Target, a Streptomyces protein of the nuclear transport factor 2 family: MEPLRVVARLWERIEARDWEGVAALIAEDAVIEWPVSAERIVGRANFIAVNSDDGDADEKPVRVLRILADGDHVVTEVEVPQGHVLYRAVSLWTVRGGEIVGAREYWTSPGQDPAPRWRAGFVEPLAAD

Starting antibody Fv: VH: QVQLVQSGAEVRKPGASVTVSCKTSGYTLTYRNIVWVRQAPGQGLEWMGVIYPKKDKTYFAQKFKGRVTLTRDTSTSTVFMELSSLRSDDTAIYYCARESGFGRFIPTQGKLKFWGQGTLVTVSS VL: DIVMTQSPLSLPVTPGEAASISCRSSQSLLDGNGFNYLDWYLQKPGQSPQLLIYLASYRRTGVPHRFSGSGSGTEFTLKISRVEAEDVGVYYCMQNADYYTFGQGTKVEIK

The two are predicted to dock like this:
């Protein structure tokens, strides 16, 4: 299966809470890096344990904004609304043999970073979409 | 579907020990933590401890340190709570509960969505 | 240890009227992302506790909208907009910022 399809299916199965199907897309020894929190997930079992949920109604669907692929490398941009906050991520996936073998994910904090006054005349608010 | 089924009621004399089991199903035991809570007759809920079955780590409320032991058997998907040196004021219903989670976005240690049916332990002479 | 204090401890209500339960913590339950680590549980007579509200204000799936949670930091409130007979039982707040601590409970009963 093409790498782009593997990663697209990952997000679909997360949305569906199909954790067995998610596990089938993850290599047993996969490493997922989280530079923003300075953490990493080692292995399929830990990936599932961290990412699985119990299906509470307040969960918001993952919105996949973009998927781009070049060979074994896939980039996704996603948004995940959670109550009053919005999480965003850019994730760099490595796919081999139809499985995710690794990733580097940049998850933003839900808060808005301060916008310094010096550039106020050169920017405008981000459009809501 | 997630279920927690506890062992049956127990009667003990002061100074003895008791073990209550909590058999889980509908998920993999090592994926979530198990919390123990008790309720004496006519009284409120009281947290006793938590077991992190993935790494077999345990933490206890100060009141119960030294008297309570939490263990797990991953092959039978069961957690065990042993309370030793029993006193009459340990008479209570003992509950296991599983922490609920929502991946990395909502803290997983917060909510106790799934509860066992409770186990009455009576300590009397 | 974080101490949780509920008031009132007993709350007789007439069906159809509103009810309000307060919960105070000895320490702030608010994290850096704006989440309050405070749950509300209902224990109906003869039953195990059941989760109603988590993170101060989020309803568990299937909980009627007449239940609402609010508050932040050290002060929290559970409101029942129109009490029904099935709402009787003991309501507990619980902090989960530093392991777990329950409030004393508020017994809601008809009349």
């Amino acid at each position: 299966m093409e790498p782009l399809r593997v990663v697209a299916r990952l997000w679909e199965r997360i949305e569906a809470r199909d954790w067995e199907g998610v596990a089938a897309l993850i290599a047993e020894d996969a490493v997922i890096e989280w530079p923003v929190s300075a953490e990493r997930i080692v292995g399929r079992a830990n990936f599932i344990a961290v990412n699985s949920d119990d299906g509470d109604a307040d969960e918001k669907p993952v919105r996949v904004l973009r998927i781009l692929a070049d060979g074994d490398h896939v980039v996704t941009e996603v948004e995940v609304p959670q109550g009053h906050v919005l999480y965003r991520a850019v994730s760099l996936w490595t796919v081999r043999g139809g499985e995710i073998v690794g990733a580097r994910e940049y998850w933003t904090s839900p808060g808005q970073d301060p916008a310094p006054r010096w550039r106020a005349g050169f920017v405008e608010p981000l459009a809501a979409d | 579907q997630v279920q927690l089924v506890q062992s049956g009621a127990e009667v003990r004399k002061p100074g003895a020990s008791v073990t209550v089991s909590c058999k889980t199903s509908g998920y993999t035991l090592t994926y979530r933590n198990i919390v123990w809570v008790r309720q004496a007759p006519g009284q409120g809920l009281e947290w006793m401890g938590v077991i992190y079955p993935k790494k077999d780590k345990t933490y206890f409320a100060q009141k119960f340190k030294g008297r309570v032991t939490l263990t797990r058997d991953t092959s039978t998907s069961t957690v065990f709570m042993e309370l030793s040196s029993l006193r009459s004021d340990d008479t209570a219903i003992y509950y296991c509960a599983r922490e609920s989670g929502f991946g990395r976005f909502i803290p997983t240690q917060g909510k106790l969505k799934f509860w066992g049916q409770g186990t009455l332990v009576t300590v009397s002479s | 240890d974080i101490v949780m204090t509920q008031s009132p401890l007993s709350l007789p209500v007439t069906p159809g009227e509103a009810a309000s339960i307060s919960c105070r913590s000895s320490q702030s339950l608010l994290d850096g992302n704006g989440f309050n680590y405070l749950d509300w549980y209902l224990q109906k007579p003869g039953q195990s506790p059941q989760l109603l509200i988590y993170l101060a204000s989020y309803r568990r799936t299937g909980v009627p909208h007449r239940f609402s949670g609010s508050g932040s930091g050290t002060e929290f409130t559970l409101k029942i907009s129109r009490v029904e007979a099935e709402d009787v039982g003991v309501y507990y707040c619980m902090q989960n910022a530093d392991y777990y601590t329950f409030g004393q409970g508020t017994k809601v009963e008809i009349k």

The site centers on the target's stretch from Ile48 to Glu59, which runs from a helix into an acidic loop, and on strands bearing Trp34, Gln82, Tyr87 and Trp107. The heavy chain (HC) covers most of it with CDR-H3, while the light chain (LC) sits around His84. Antibody residues carry HC or LC and are numbered sequentially along each chain; unlabeled residues are the target's.

Each step mutates the parent, the best design so far. Every effect is inferred from modelling, so structures and outcomes alike are computed, not measured.

We begin in CDR-H3 with HC Arg104→Asp/Ile106→Ser. The arginine lies against Trp34 and Trp107, hydrogen-bonds to Val50 and Asn51 and pairs with Glu105; the isoleucine touches Gln82. The way I see it, this is a large predicted loss for binding. No reliable pose emerges, but placing an acid near Glu105 while shedding nonpolar surface is a plausible cause.

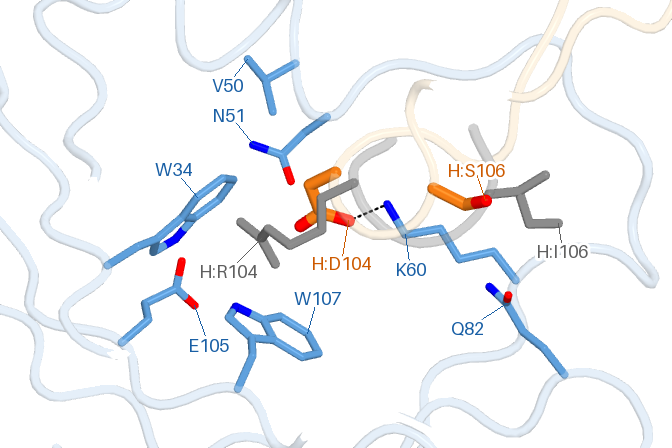
HC Arg104→Asp/Ile106→Ser near Trp34, Gln82, Glu105 and Trp107, with old side chains gray, new ones orange and target residues blue. Here and below, any dashes link polar atoms that lie close in one sampled model; a bond that most other predictions lack is treated as absent in the text.

Next comes LC Gly34→Pro/Tyr58→Arg/Thr61→Arg. The glycine backbone and the tyrosine hydrogen-bond to His84, and the threonine to Ala57. Were the parent to take these on, the predicted result would be essentially unchanged binding. The proline meets Val85, LC Arg58 bonds to the Gln82 backbone and LC Arg61 rests on Asp56, apparently an even trade. The parent stays.

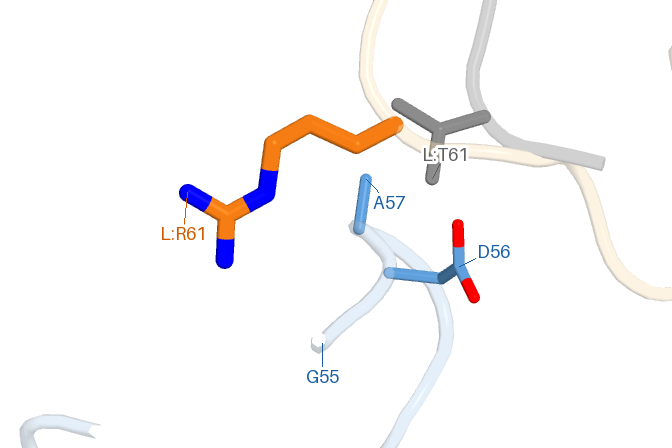
LC Thr61→Arg beside Gly55, Asp56 and Ala57.

In HC Gly103→Ser/LC Gly34→Asp, the first glycine grazes Val50 through Asp53, and the second bonds to His84. It seems that this pair is inconsequential for predicted binding. Both replacements only brush the target, suggesting that the lost His84 bond is dispensable or offset elsewhere. Neither is kept.

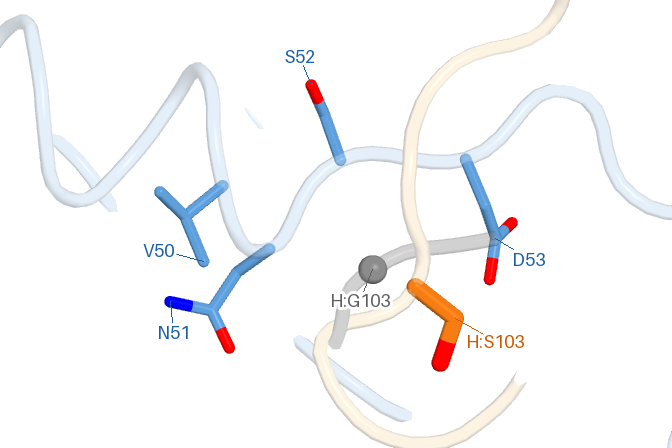
HC Gly103→Ser beside Val50 through Asp53.

HC Lys54→Asn/Pro107→Phe changes a CDR-H2 lysine that skims Ala45 and Asn46, and a CDR-H3 proline with no stable contact. This form of the binder is predicted to grip more tightly, and it becomes the parent. The asparagine hydrogen-bonds to Asn46, and the phenylalanine lies against Ser37 and Tyr87. A short amide suits a polar partner and a ring suits an aromatic one, so either could be responsible.

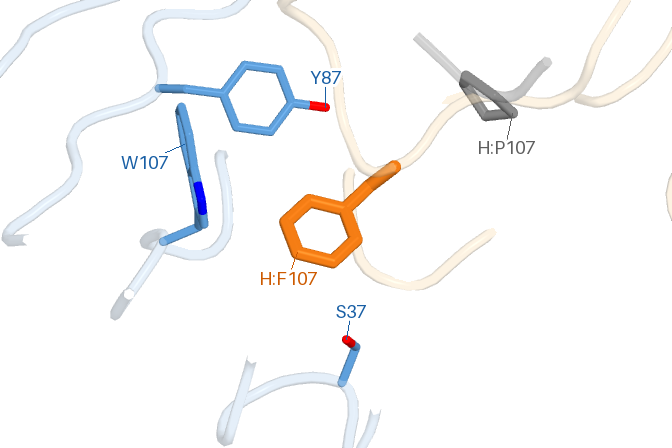
HC Pro107→Phe near Ser37, Tyr87 and Trp107, with the old binder laid onto the new pose.

HC Arg32→Ile replaces a CDR-H1 side chain that hydrogen-bonds to the Ala49 backbone and to Ser52. Incorporating it is expected to reduce affinity. Isoleucine makes no lasting contact, and the HC Asn54 bond to Asn46 also disappears. Backbone carbonyls at a helix end welcome a positive donor, which isoleucine cannot supply.

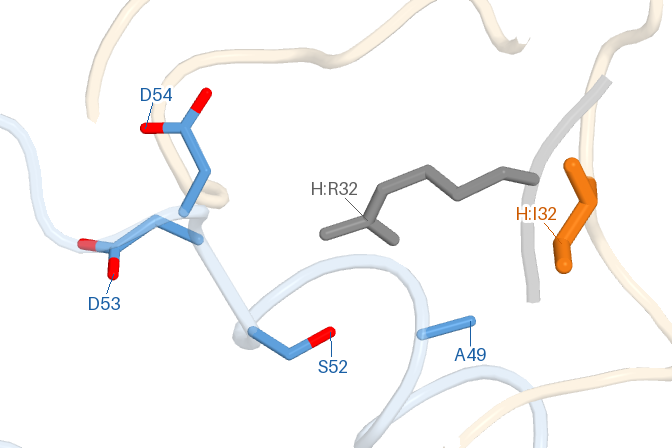
HC Arg32→Ile near Ala49, Ser52, Asp53 and Asp54.

HC Arg98→Glu/LC Phe35→Ser alters a salt bridge to Asp54 and a ring resting on His84 and Val85. Set against the parent, this variant shows a computed loss in affinity. Neither new residue engages the target, and HC Tyr31 leaves Ile48 and Ala49. Charge reversal beside an aspartate and removal of the ring could both contribute.

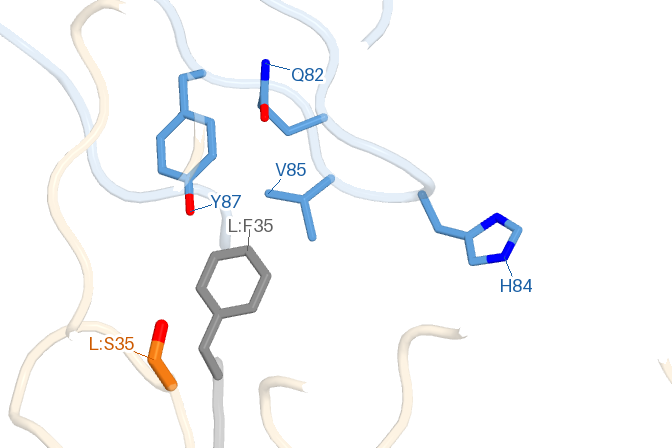
LC Phe35→Ser near Gln82, His84, Val85 and Tyr87.

HC Gly101→Lys adds a side chain where CDR-H3 has only a backbone bond to Asp54. I read this as a predicted gain for binding, and it is carried forward. The pose shifts, with the lysine hydrogen-bonding to the backbone of Val50 and Ser52. Its amine probably satisfies exposed carbonyls where the helix gives way to the loop.

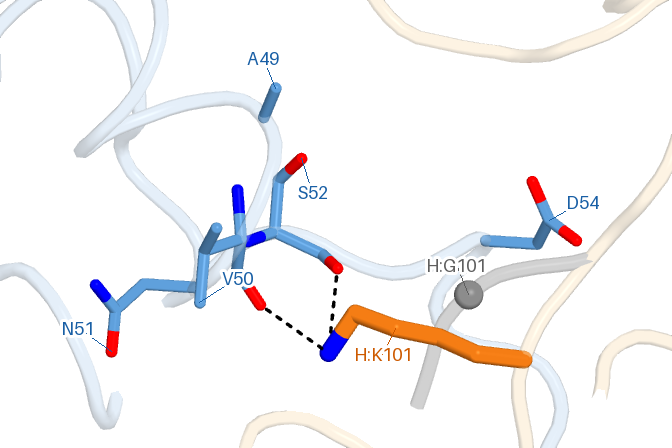
HC Gly101→Lys among Ala49 through Ser52 and Asp54.

Now consider HC Ser100→Arg/Ile106→Thr/Phe114→Leu. The serine bonds to Asp54, the phenylalanine lies against that same aspartate, and the isoleucine contacts Gln82 and Tyr87. Were the parent to adopt these, the modelled result would be weaker binding. The arginine forms salt bridges with Asp54 and Asp56, but the threonine makes only glancing contact and the leucine none that lasts. The new charge pairs seemingly cannot repay the lost packing and the broken HC Lys101 bond to Ser52.

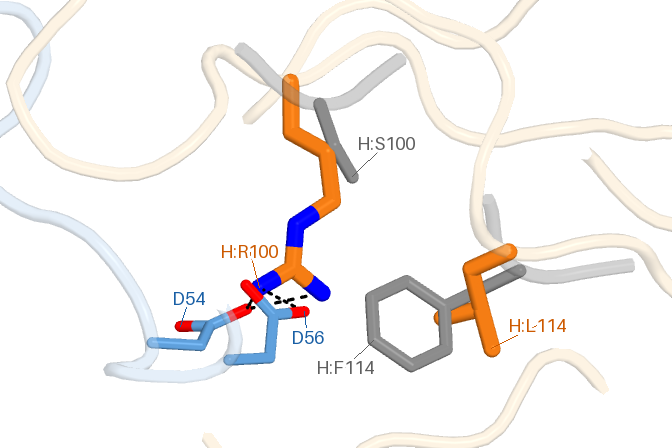
HC Ser100→Arg/Phe114→Leu beside Asp54 and Asp56.

HC Lys101→Gly/Phe105→Val/Ile106→Val involves the lysine bonded to Val50 and Ser52, a ring nestled among Trp11, Ile14, Asn51, Val80 and Trp107, and the isoleucine on Gln82 and Tyr87. It seems that this combination is unfavorable to predicted binding. The pose moves, and among the new residues only HC Val105 keeps a firm contact, with Trp107. Polar bonds and nonpolar bulk go together, so the blame cannot be divided.

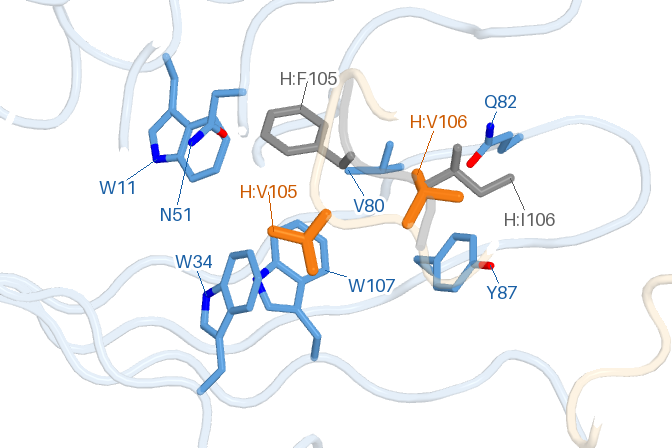
HC Phe105→Val/Ile106→Val near Trp11, Val80, Gln82, Tyr87 and Trp107.

HC Arg32→Leu revisits the arginine bonded to the Ala49 and Ser52 backbone. The leucine form is predicted to hold the target less tightly. Like isoleucine, it finds no steady partner, which strengthens the inference that this position needs reach and hydrogen-bond donors.

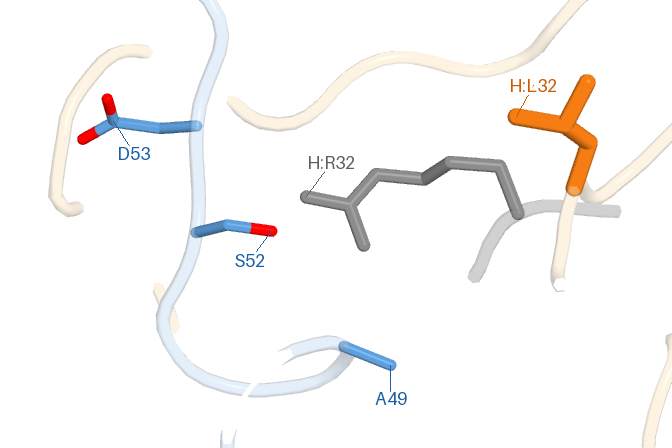
HC Arg32→Leu near Ala49, Ser52 and Asp53.

In HC Arg98→Tyr/Arg104→His, the first arginine pairs with Asp54; the second, in the current pose, pairs with Glu15 and Glu59 despite sitting close to Arg17. Incorporating these is expected to lower affinity. The tyrosine hydrogen-bonds to Asp54, while the histidine touches Val62 and bonds to Glu59 through its backbone. Largely neutral residues are probably poor substitutes for salt bridges on this acidic surface.

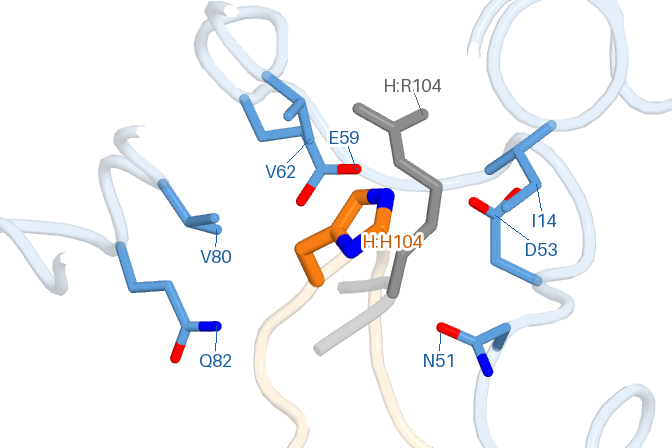
HC Arg104→His near Ile14, Asp53, Glu59 and Val62.

HC Tyr31→Phe/Phe102→Leu/LC Asn33→His changes residues lying on Ile48 and Ala49, on Gln82 and Gly83, and on Pro110, respectively. Compared with the parent, this variant shows a computed gain in affinity and takes its place. HC Phe31 retains its contacts, the leucine moves to Asp56, and the histidine keeps Pro110 while packing against and hydrogen-bonding to Tyr87. HC Lys101 also gains backbone bonds to Asp54. A polar ring suits a tyrosine partner, though no mutation here is isolated.

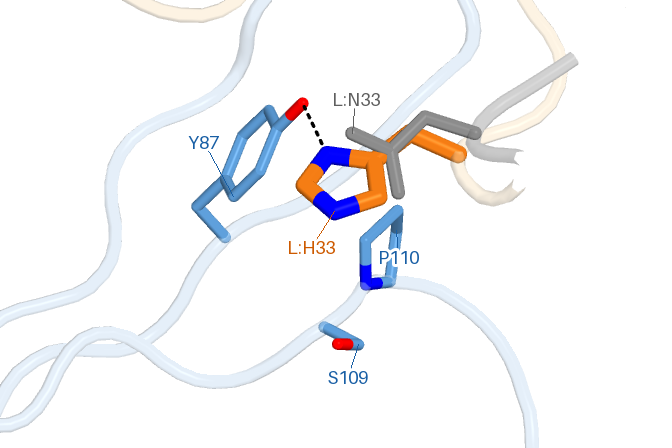
LC Asn33→His beside Tyr87, Ser109 and Pro110.

HC Phe31→Met/Lys101→Arg/LC Tyr54→Asn replaces the ring on Ile48 and Ala49, the lysine bonded to Val50, Asn51, Ser52 and Asp54, and a framework tyrosine grazing Asp56. To my eye, this is a predicted loss for binding. Methionine and asparagine make no stable contact, and arginine keeps the bonds to Val50 and Asn51 but not those to Ser52 and Asp54. The missing ring may matter, as may a poorer fit of arginine's broad tip.

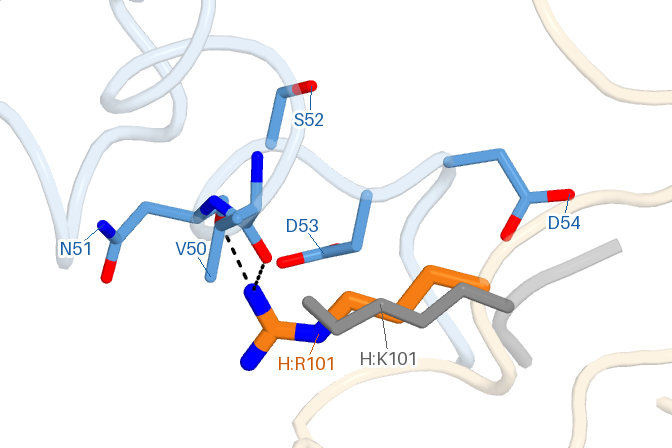
HC Lys101→Arg beside Val50 through Asp54.

HC Arg32→Trp/Phe107→Trp/Lys113→Tyr changes the arginine bonded to Ala49 and Ser52, the ring on Tyr87 and Trp107, and a lysine that just reaches Asp54. Were the parent to take these on, binding would be expected to weaken. HC Trp32 lies on Ser52 and Asp53, HC Trp107 adds contact with Trp34 and Ser37, and the tyrosine stays clear. Extra aromatic surface apparently does not replace the arginine's backbone bonds, consistent with the other substitutions there.

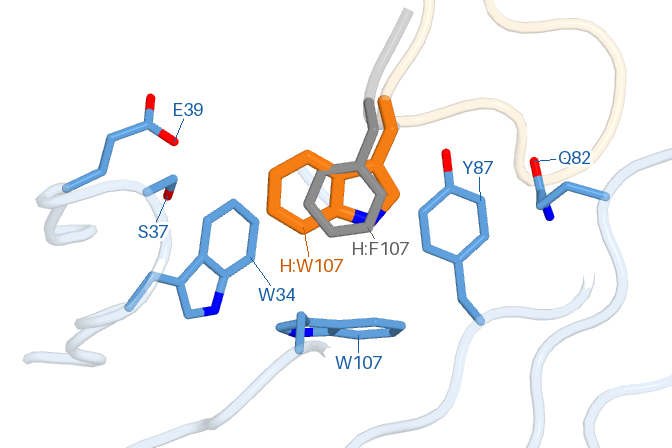
HC Phe107→Trp near Trp34, Ser37, Tyr87 and Trp107.

HC Lys101→Gly, on its own, removes the side chain bonded to the backbone of Val50, Asn51 and Ser52. This mutation appears strongly unfavorable to predicted binding. The glycine keeps the backbone bonds to Asp54, but the pose shifts and HC Arg104 loses its salt bridges to Glu15 and Glu59. The lysine thus seems both to anchor the loop and to position its neighbors.

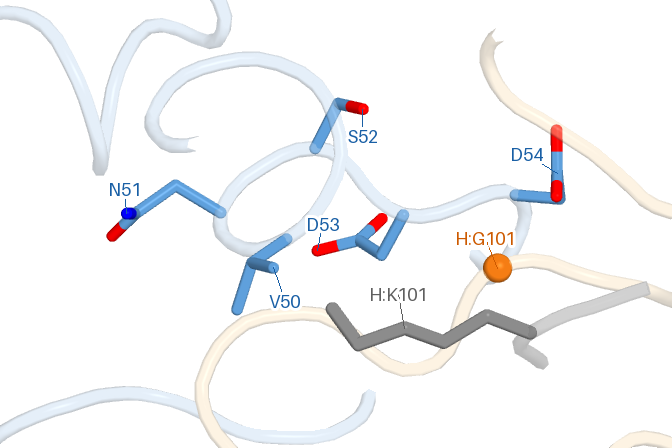
HC Lys101→Gly beside Val50 through Asp54.

The best design carries HC Tyr31→Phe/Lys54→Asn/Gly101→Lys/Phe102→Leu/Pro107→Phe and LC Asn33→His. It is predicted to bind far better than the start, with a confidently modelled interface.

Final Fv: VH: QVQLVQSGAEVRKPGASVTVSCKTSGYTLTFRNIVWVRQAPGQGLEWMGVIYPNKDKTYFAQKFKGRVTLTRDTSTSTVFMELSSLRSDDTAIYYCARESKLGRFIFTQGKLKFWGQGTLVTVSS VL: DIVMTQSPLSLPVTPGEAASISCRSSQSLLDGHGFNYLDWYLQKPGQSPQLLIYLASYRRTGVPHRFSGSGSGTEFTLKISRVEAEDVGVYYCMQNADYYTFGQGTKVEIK

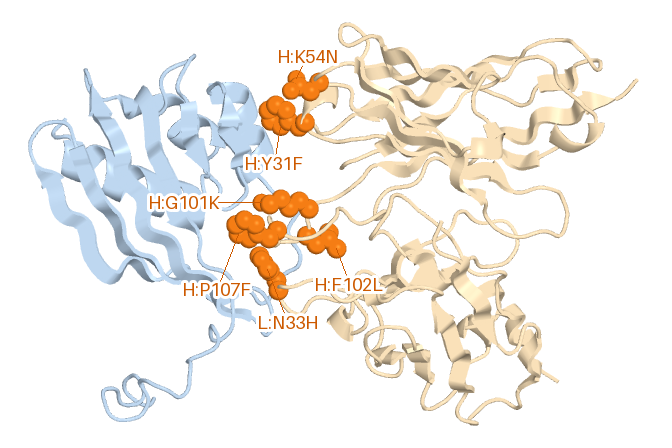
The final complex, with the target pale blue, the binder pale orange and side chains that differ from the start as orange spheres.

Above all, the predictions favor long, positive hydrogen-bond donors facing the target's backbone from Ala49 to Ser52. Lysine at HC 101 and arginine at HC 32 have the clearest support, since both positions are tested alone. Combined mutations also point to arginines at HC 98, for Asp54, and HC 104, for Glu15 and Glu59.

Around this polar core, the favored design places rings at HC 31 on Ile48 and Ala49, at HC 107 on Tyr87 and Trp107, and at LC 33 and LC 35 near Tyr87. It keeps nonpolar bulk at HC 105 and HC 106, and a short amide at HC 54 for Asn46. LC 34, LC 58 and LC 61 appear more tolerant. The predictions argue against acids facing the target's carboxylates, hydrophobic residues at HC 32, glycine at HC 101, and trading away packing merely to add salt bridges.